The target was a hotdog fold thioesterase from Lentibacter.

Target sequence: MTLAKDLFDQDQMMQLLGASIIRQVEGCVELEMMVTERMVQKHGTCQGGALFTLADAAFGISANCAGREAVSQHCSITYLRPAHLGEVVVASVSLRTTVGRTSIYDVSLSTEAGGLVAEFRGVARALSK

Starting nanobody (VHH), numbered sequentially along the chain: QVKLQESGGGLVQPGGSLRLSCASSVPISTLYRMGWYRQAPGKQRELVAGIAQDGTTDYADSVKGRFTISRDDAKNTVFLQMNSLTTEDTAVYYCNARVKDDGYTYDYWGQGTQVTVSS

Backbone model:
């Protein structure tokens, strides 16, 4: 019954993706999803938007578990290799830095078979001082 | 709460075939995903093949075209058919079951079965 679990349970996009929590390490979450038929585009590769959505949720949950309510200010993703139908994608979050109200997180997206699929960076802005 | 028992391992010559079986203590139709992993001495455990609840499969590149994962819900058993074996396939093979419960993912592992491909 953690704050991360509450935020995850309230995120209907995570339910739509069929995502789940693997663990929480030092306030950051690790999420996974299986690439399903609804996520694949031509040639059986996972739509980049689905990968972004998983990373964004992992980032947002982690940022809101840092003691202050926060919103996304900027997000970027770099796609490095495809994820294929049936593969399990894991999003692993780490805090890079916090300066004032600004926190920067990195999210790595990977599969067991193929390694690194994408790198995501999220910039969170705390709503309180 | 999910108990898994592997069988079918053994010694085989290069180019040969083996079929591994994994019996589950619970109906496999209720499991989120099952899979086969392997670990060679001095190496990390790696995915070999996975099969989802809906029957979707995935394979490591090193075994694509040679190995086939399948399931028999009536027998609560998952299989790994291994063809065209090479010495690089020598490892302990583990059965894995993933359960999603209350938004969390849990893993259960069998004891492993040794596959040895002699040169």
């Amino acid at each position: 019954m953690t704050l991360a679990k509450d935020l995850f349970d309230q995120d209907q996009m995570m339910q739509l993706l069929g995502a789940s929590i693997i663990r929480q390490v030092e306030g950051c979450v690790e999420l996974e999803m299986m690439v399903t038929e609804r996520m694949v585009q031509k040639h059986g590769t996972c739509q980049g938007g689905a990968l972004f959505t998983l990373a964004d949720a992992a980032f947002g949950i982690s940022a809101n578990c840092a003691g202050r309510e926060a919103v996304s200010q900027h997000c970027s993703i770099t796609y490095l290799r495809p994820a294929h139908l049936g593969e399990v994608v894991v999003a692993s979050v780490s805090l890079r830095t916090t300066v004032g109200r600004t926190s920067i997180y990195d999210v790595s997206l990977s599969t067991e078979a193929g390694g690194l699929v994408a790198e995501f960076r999220g910039v969170a802005r705390a709503l309180s001082k | 709460q999910v108990k898994l028992q592997e069988s079918g391992g053994g010694l085989v010559q290069p180019g040969g075939s083996l079929r591994l079986s994994c019996a589950s203590s619970v109906p496999i139709s209720t499991l989120y995903r099952m899979g086969w992993y392997r670990q060679a001495p001095g190496k990390q455990r790696e995915l070999v093949a996975g099969i989802a609840q809906d029957g979707t499969t995935d394979y490591a590149d090193s075994v694509k075209g040679r190995f086939t994962i399948s399931r028999d819900d009536a027998k609560n058993t998952v299989f790994l058919q291994m063809n065209s074996l090479t010495t690089e396939d020598t490892a302990v093979y583990y059965c894995n079951a993933r359960v999603k419960d209350d938004g969390y993912t849990y893993d259960y592992w069998g004891q492993g079965t040794q596959v040895t491909v002699s040169s």

Every structure and binding effect described here was predicted by computation, and none was measured.

The first round made the replacement Y104F in the binder's CDR3. Its predicted binding outcome, with the starting template as the point of comparison, was a loss. Tyr104 had rested against the target's Lys5 and Ile21, and the variant could not be placed reliably on the target. Phenylalanine keeps the ring and drops only the hydroxyl, which had no identified hydrogen bond, so the contacts did not explain the result.

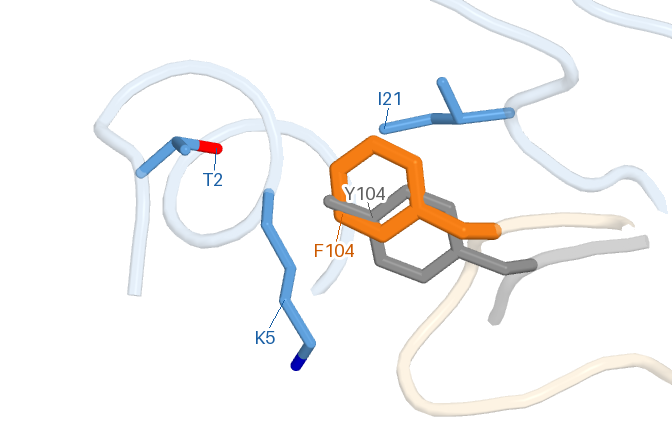
Y104F beside target Thr2, Lys5 and Ile21, with the old side chain in gray, the new one in orange and target residues in blue. In every panel, a dashed line is a polar contact in that particular model; only those that persist from model to model count as bonds in the text.

As a result of Y32H, in CDR1, predicted affinity was lost in round 2. The binder's Tyr32 had lain against target Met34, and with histidine no dependable binding arrangement emerged. A smaller, more polar ring may have been a poorer neighbour for the nonpolar methionine.

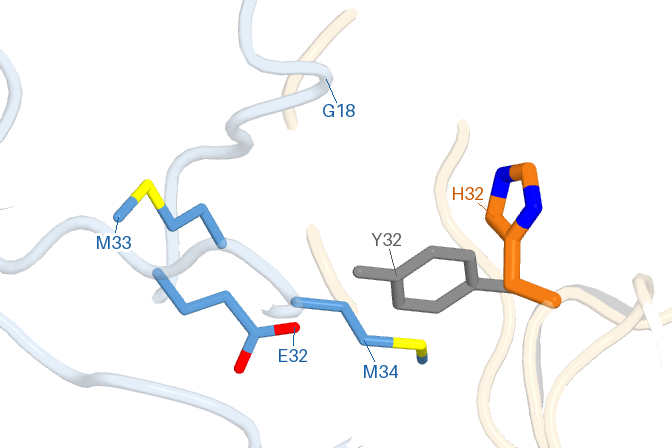
Y32H, overlaid on the earlier pose, near target Gly18, Glu32 and Met34.

In round 3, G103F together with Y104F was a predicted loss for binding, and the variant's position was uncertain. The binder's Gly103 had hydrogen-bonded, backbone to backbone, with Ile21 in a target strand. A bulky ring might crowd that pairing, but Y104F had already fared poorly alone, so the effect of G103F could not be separated.

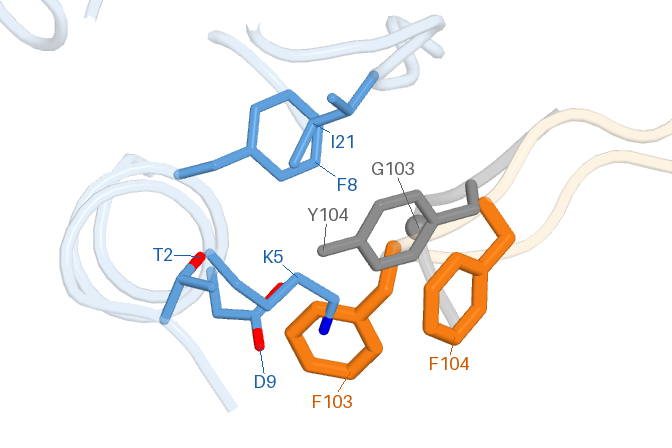
G103F and Y104F, overlaid on the earlier pose, near target Lys5, Phe8, Asp9 and Ile21.

Round 4 assessed G103S, and the variant was predicted to bind more strongly than the template. Ser103 kept the backbone pairing with target Ile21 while adding a hydrogen bond to Asp9 and contact with Phe8, both in a target helix. The binder's Asp102 lost a backbone hydrogen bond to target Lys5. A small hydroxyl-bearing side chain apparently reached the helix without disturbing the strand, and Ser103 entered the template.

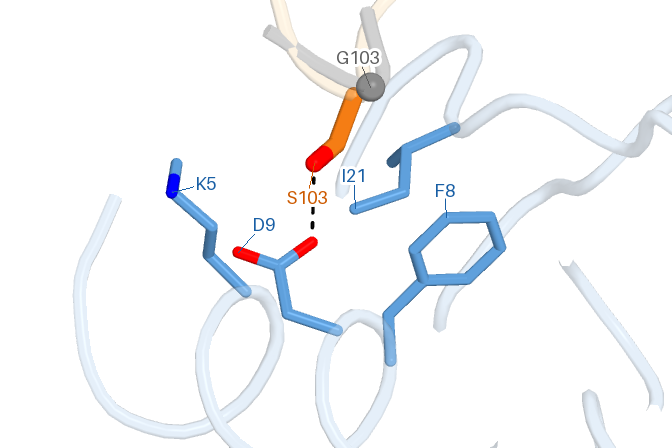
G103S among target Lys5, Phe8, Asp9 and Ile21.

For T56L in CDR2 with T105S in CDR3, round 5 gave a predicted gain over the template. The binder's Thr56 had touched target Leu85 and Gly86, whereas Leu56 touched only Leu85, a fitting nonpolar partner. Ser105 retained the threonine's hydrogen bonds to target Glu32 and the Ile21 backbone, but gave up its bond to Ser20 and its packing against Glu32. These reduced contacts did not account for the gain, and neither replacement was tested alone. Both were carried forward.

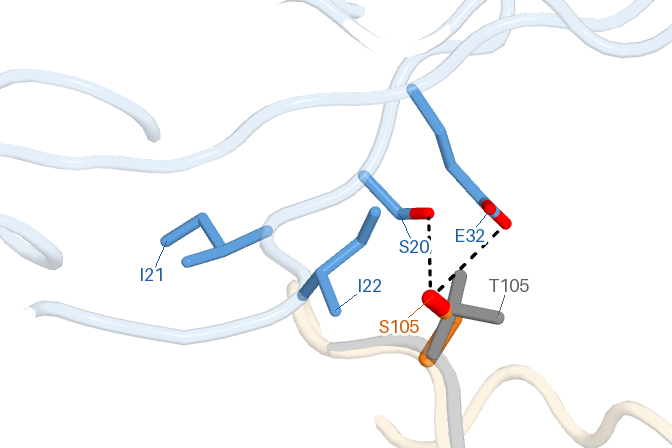
T105S beside target Ser20, Ile21 and Glu32.

With Y32A and the CDR2 replacement Y59F in round 6, predicted affinity was neither gained nor lost. Ala32 gave up the tyrosine's packing and hydrogen bond with target Met34, and the binder's Arg33 also left that residue. Binder position 59 had no lasting contact before or after. A new hydrogen bond from binder Lys100 to the backbone of target Ala19 may have compensated. The Tyr32 ring thus seemed dispensable in this combination, and the template stayed unchanged.

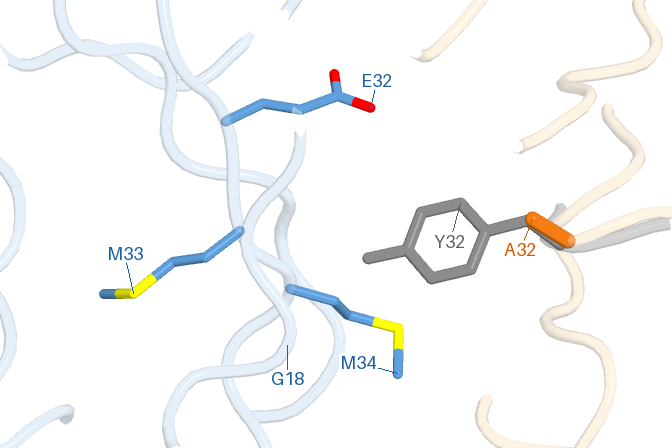
Y32A near target Gly18, Glu32 and Met34.

Round 7 returned to Y104F, which on this template was predicted to be binding-neutral. Phe104 kept the contacts with target Lys5 and Ile21 and added Met1, while the binder's Tyr32 lost its hydrogen bond to the backbone of target Met34. The contrast with round 1 suggested that tolerance for this replacement depended on the rest of the binder. Tyr104 was retained.

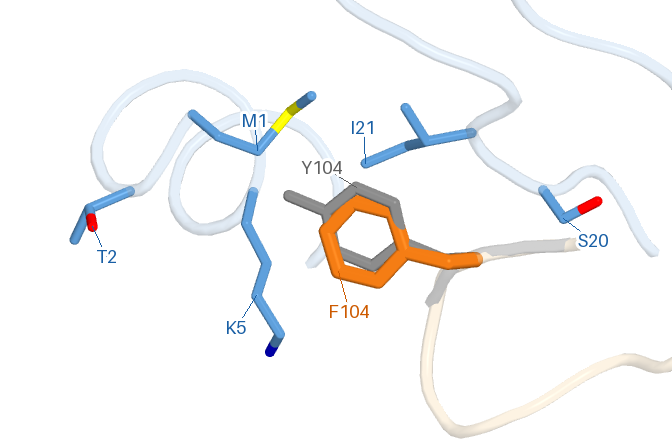
Y104F beside target Met1, Lys5 and Ile21.

The variant of round 8 carried R33H in CDR1 and was modelled as binding more strongly than the template. Arg33 had lain against target Met34 and Val88; the shorter histidine kept only Met34, and the binder shifted on the target. Its framework Tyr37 exchanged a hydrogen bond to target Glu112 for one to the Gly86 backbone, and its Leu47 settled against target Leu85 and Gly86. Binder Tyr32 lost its hold on target Met34. The benefit probably came from this reseating as a whole, and His33 joined the template.

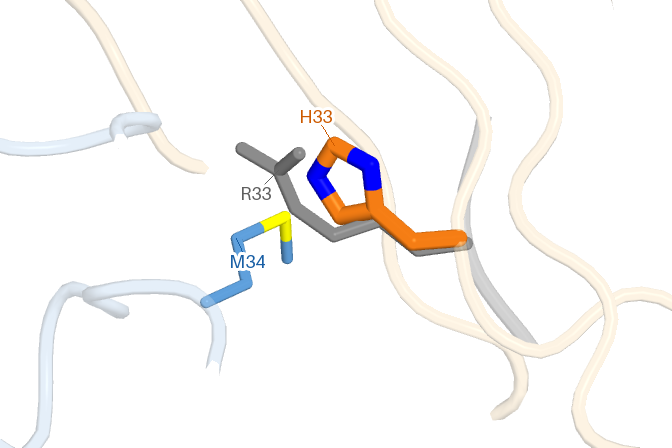
R33H beside target Met34, with the old binder overlaid on the new pose.

In round 9, the computed outcome for the reversion S103G was a loss against the template. Glycine preserved the backbone pairing with target Ile21 but surrendered the serine's hydrogen bond to Asp9 and its packing against Lys5, Phe8 and Ile21. This mirrored round 4 and supported the inference that the serine side chain itself mattered.

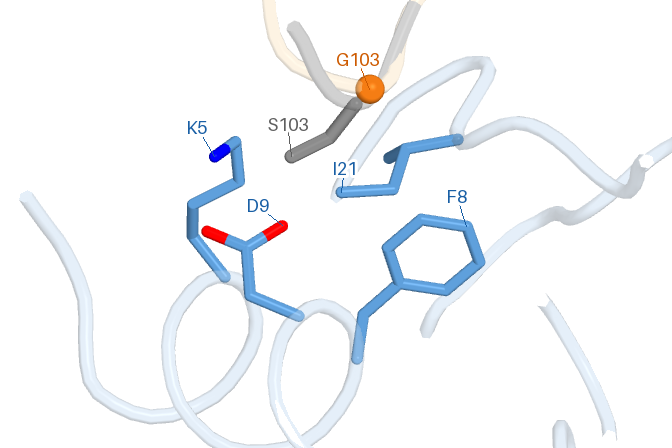
S103G among target Lys5, Phe8, Asp9 and Ile21.

Following L56E and the CDR3 replacement R98T in round 10, predicted affinity fell sharply, and no reliable complex was obtained. The binder's Leu56 had by then only grazed target Arg38, while its Arg98 formed a salt bridge with target Glu32 and lay against Met34. Threonine has neither the charge nor the reach for that role, a plausible cause, although the glutamate may also have contributed.

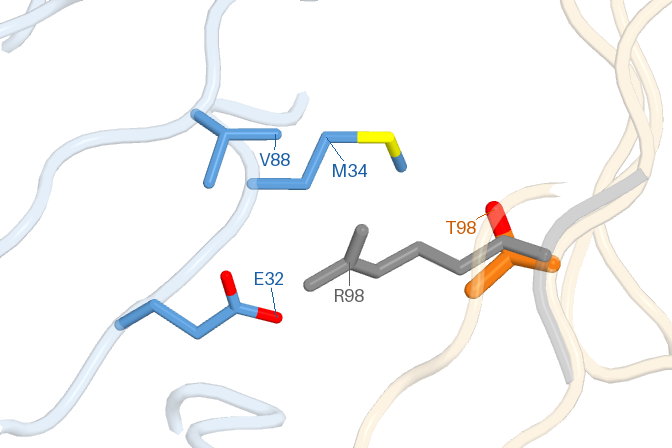
R98T, overlaid on the earlier pose, near target Glu32, Met34 and Val88.

D54Q in CDR2 with Y104N, in round 11, was a large predicted loss for binding and left the binder without a well-defined position. Its Asp54 had formed a salt bridge with target Arg38, and its Tyr104 had covered target Met1 and Ile21. Glutamine removed the charge, and asparagine put a small polar group where a ring had met nonpolar side chains. Either could have been responsible.

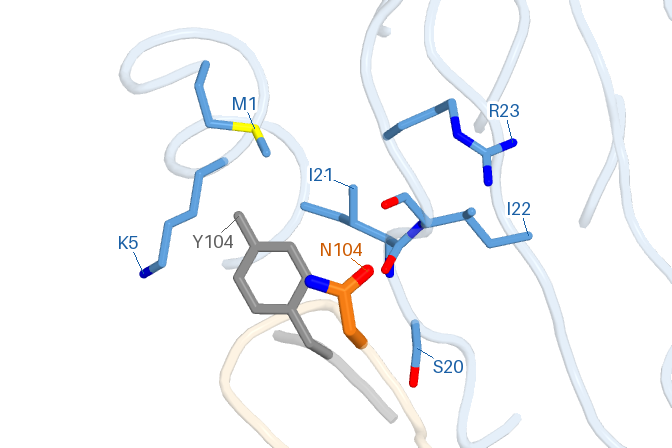
Y104N, overlaid on the earlier pose, near target Met1, Lys5 and Ile21.

Round 12 assessed R98K alone, and the variant was predicted to bind far less strongly than the template, with no trustworthy placement. Lysine kept the positive charge, so charge alone appeared insufficient. Arginine's longer side chain and flat guanidinium group, which offers several hydrogen bonds, may have been needed to engage target Glu32 while lying against Met34. That reading also fitted the threonine variant.

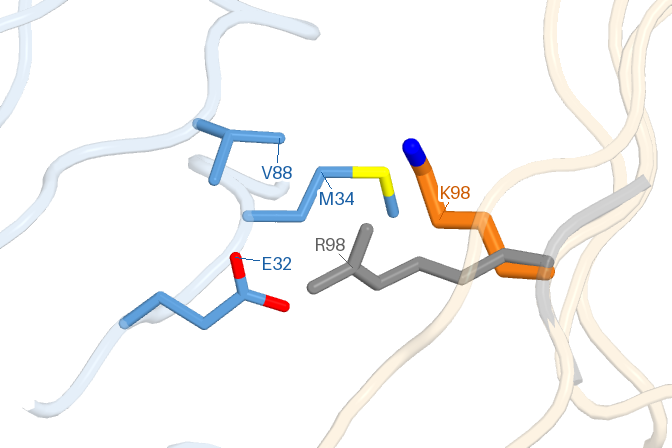
R98K, overlaid on the earlier pose, near target Glu32, Met34 and Val88.

The predicted outcome for Y32M with D54Y in round 13 was a large loss relative to the template, and the arrangement of the complex was unresolved. The binder's Tyr32 had only brushed target Leu17, Gly18 and Met34, whereas its Asp54 had paired with target Arg38. As in round 11, removing that negative charge coincided with a steep decline, but each time a second replacement clouded the attribution.

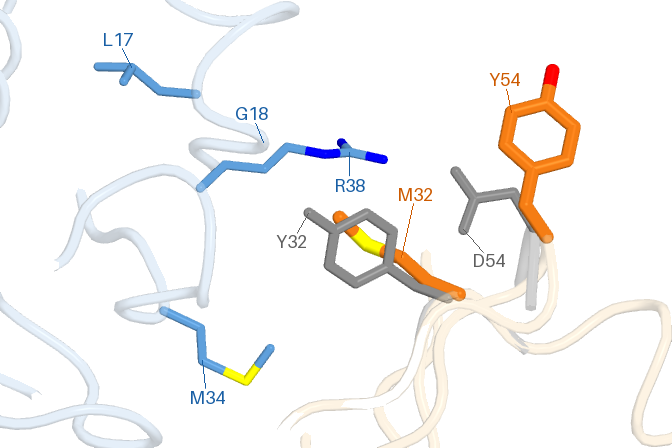
Y32M and D54Y, overlaid on the earlier pose, near target Leu17, Gly18, Met34 and Arg38.

As a result of Y59I in round 14, predicted affinity was gained. Tyrosine and isoleucine alike made only marginal contact with target Glu37 and Leu85, so the contacts offered no explanation. An indirect effect on the shape of CDR2 was possible. Ile59 was taken into the template.

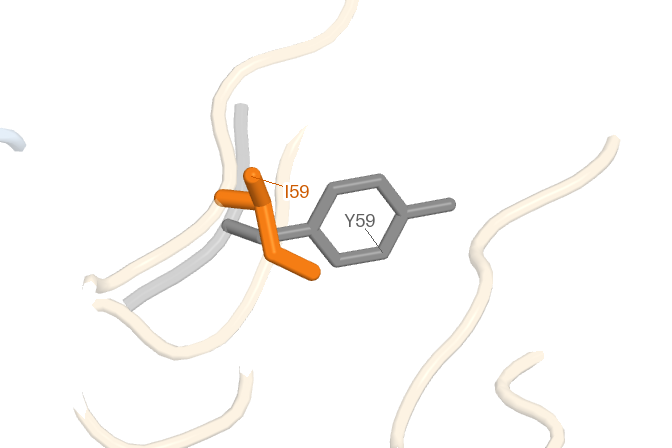
Y59I, with no target residue close enough to be drawn.

S103E, in round 15, was a large predicted loss for binding, and the variant had no convincing docked position. Ser103 had fitted closely against target Lys5, Phe8 and Ile21 while hydrogen-bonding to Asp9. Glutamate was probably too long for that space, and it would also have brought a negative charge near target Asp9, already close to the binder's Asp102.

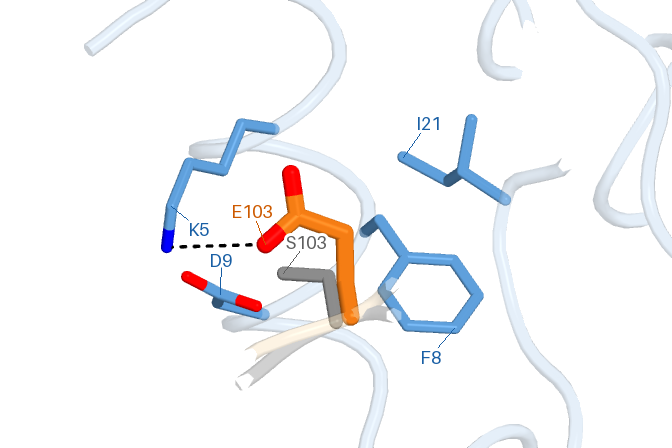
S103E among target Lys5, Phe8, Asp9 and Ile21.

The round 16 variant combined L56H with Y104L and was expected to bind much less strongly than the template. His56 lay against target Arg38 as the leucine had, and binder Ile59 gained a backbone hydrogen bond to target Glu37. Leu104, however, only skimmed target Ser20, Ile21 and Ile22, where the tyrosine had sat against Ile21. This suggested that a nonpolar side chain could not simply stand in for the ring, though a cost from His56 was not excluded.

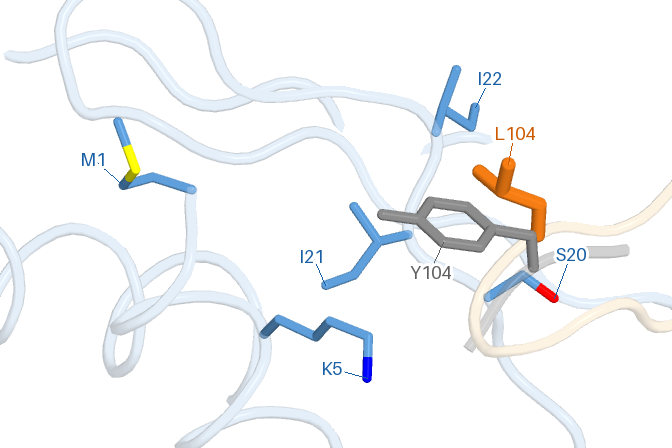
Y104L near target Ser20, Ile21 and Ile22.

For S103N in round 17, the computed outcome against the template was a large loss. Asn103 kept the hydrogen bonds to target Asp9 and the Ile21 backbone, along with packing against Phe8 and Ile21, but lost contact with Lys5. The binder's Asp102 was no longer close to the like charge of target Asp9. These modest differences did not explain so steep a decline, although the larger amide may have strained a space suited to serine.

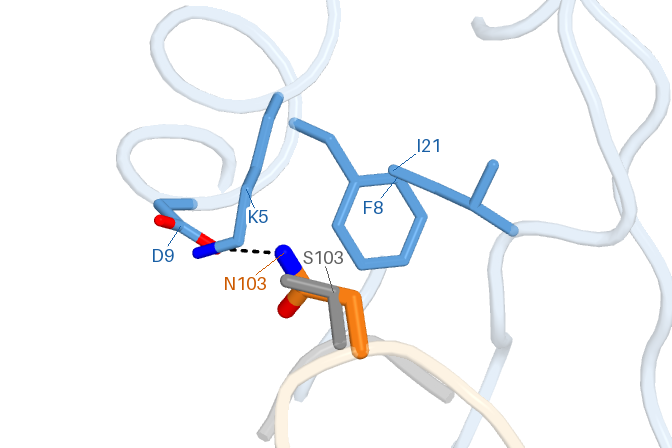
S103N among target Lys5, Phe8, Asp9 and Ile21.

The best design overall was the template from round 14, carrying R33H, T56L, Y59I, G103S and T105S. It was predicted to bind far better than the starting nanobody, through a confidently modelled interface.

Final sequence: QVKLQESGGGLVQPGGSLRLSCASSVPISTLYHMGWYRQAPGKQRELVAGIAQDGLTDIADSVKGRFTISRDDAKNTVFLQMNSLTTEDTAVYYCNARVKDDSYSYDYWGQGTQVTVSS

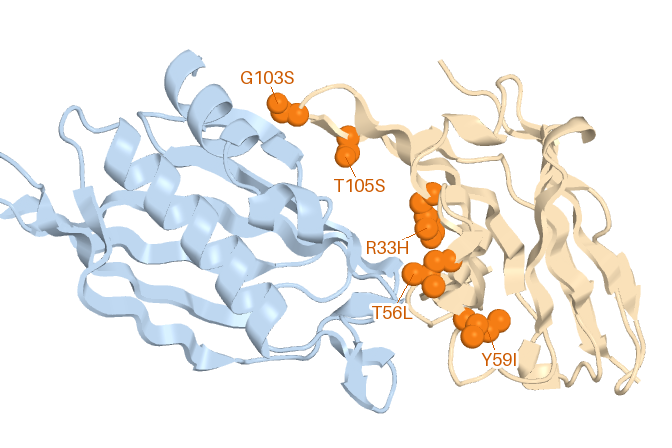
The final complex, with the target in pale blue, the binder in pale orange and side chains that differ from the start as orange spheres.

The predictions favored a binder whose CDR3 lay along the target's Ser20 and Ile21. The clearest preferences were for serine at binder position 103, small enough to fit beside target Phe8 while hydrogen-bonding to Asp9, and for arginine at 98, spanning target Glu32 and Met34. An aromatic ring at 104 appeared to suit target Ile21, with tyrosine the safer choice. In the final model, binder Asp102 paired with target Lys5, Lys100 hydrogen-bonded to the target's Gly18 to Ser20 stretch, and Ser105 also bonded to target Ser20.

Outside CDR3, the predictions favored histidine over arginine at binder position 33, against target Met34, with framework Tyr37 and Leu47 seated on the target's Leu85 and Gly86 patch. Binder Gln44 and Arg45 reached target Ala113 and Glu112, respectively, though neither was varied. Isoleucine at binder position 59 helped for unclear reasons, and Leu56 was supported only jointly with Ser105. The modelled outcomes argued against glycine or anything larger than serine at 103, lysine or threonine at 98 and, less certainly, a nonaromatic residue at 104. They also cautioned against removing the charge of binder Asp54, although its salt bridge with target Arg38 was not among the final model's contacts.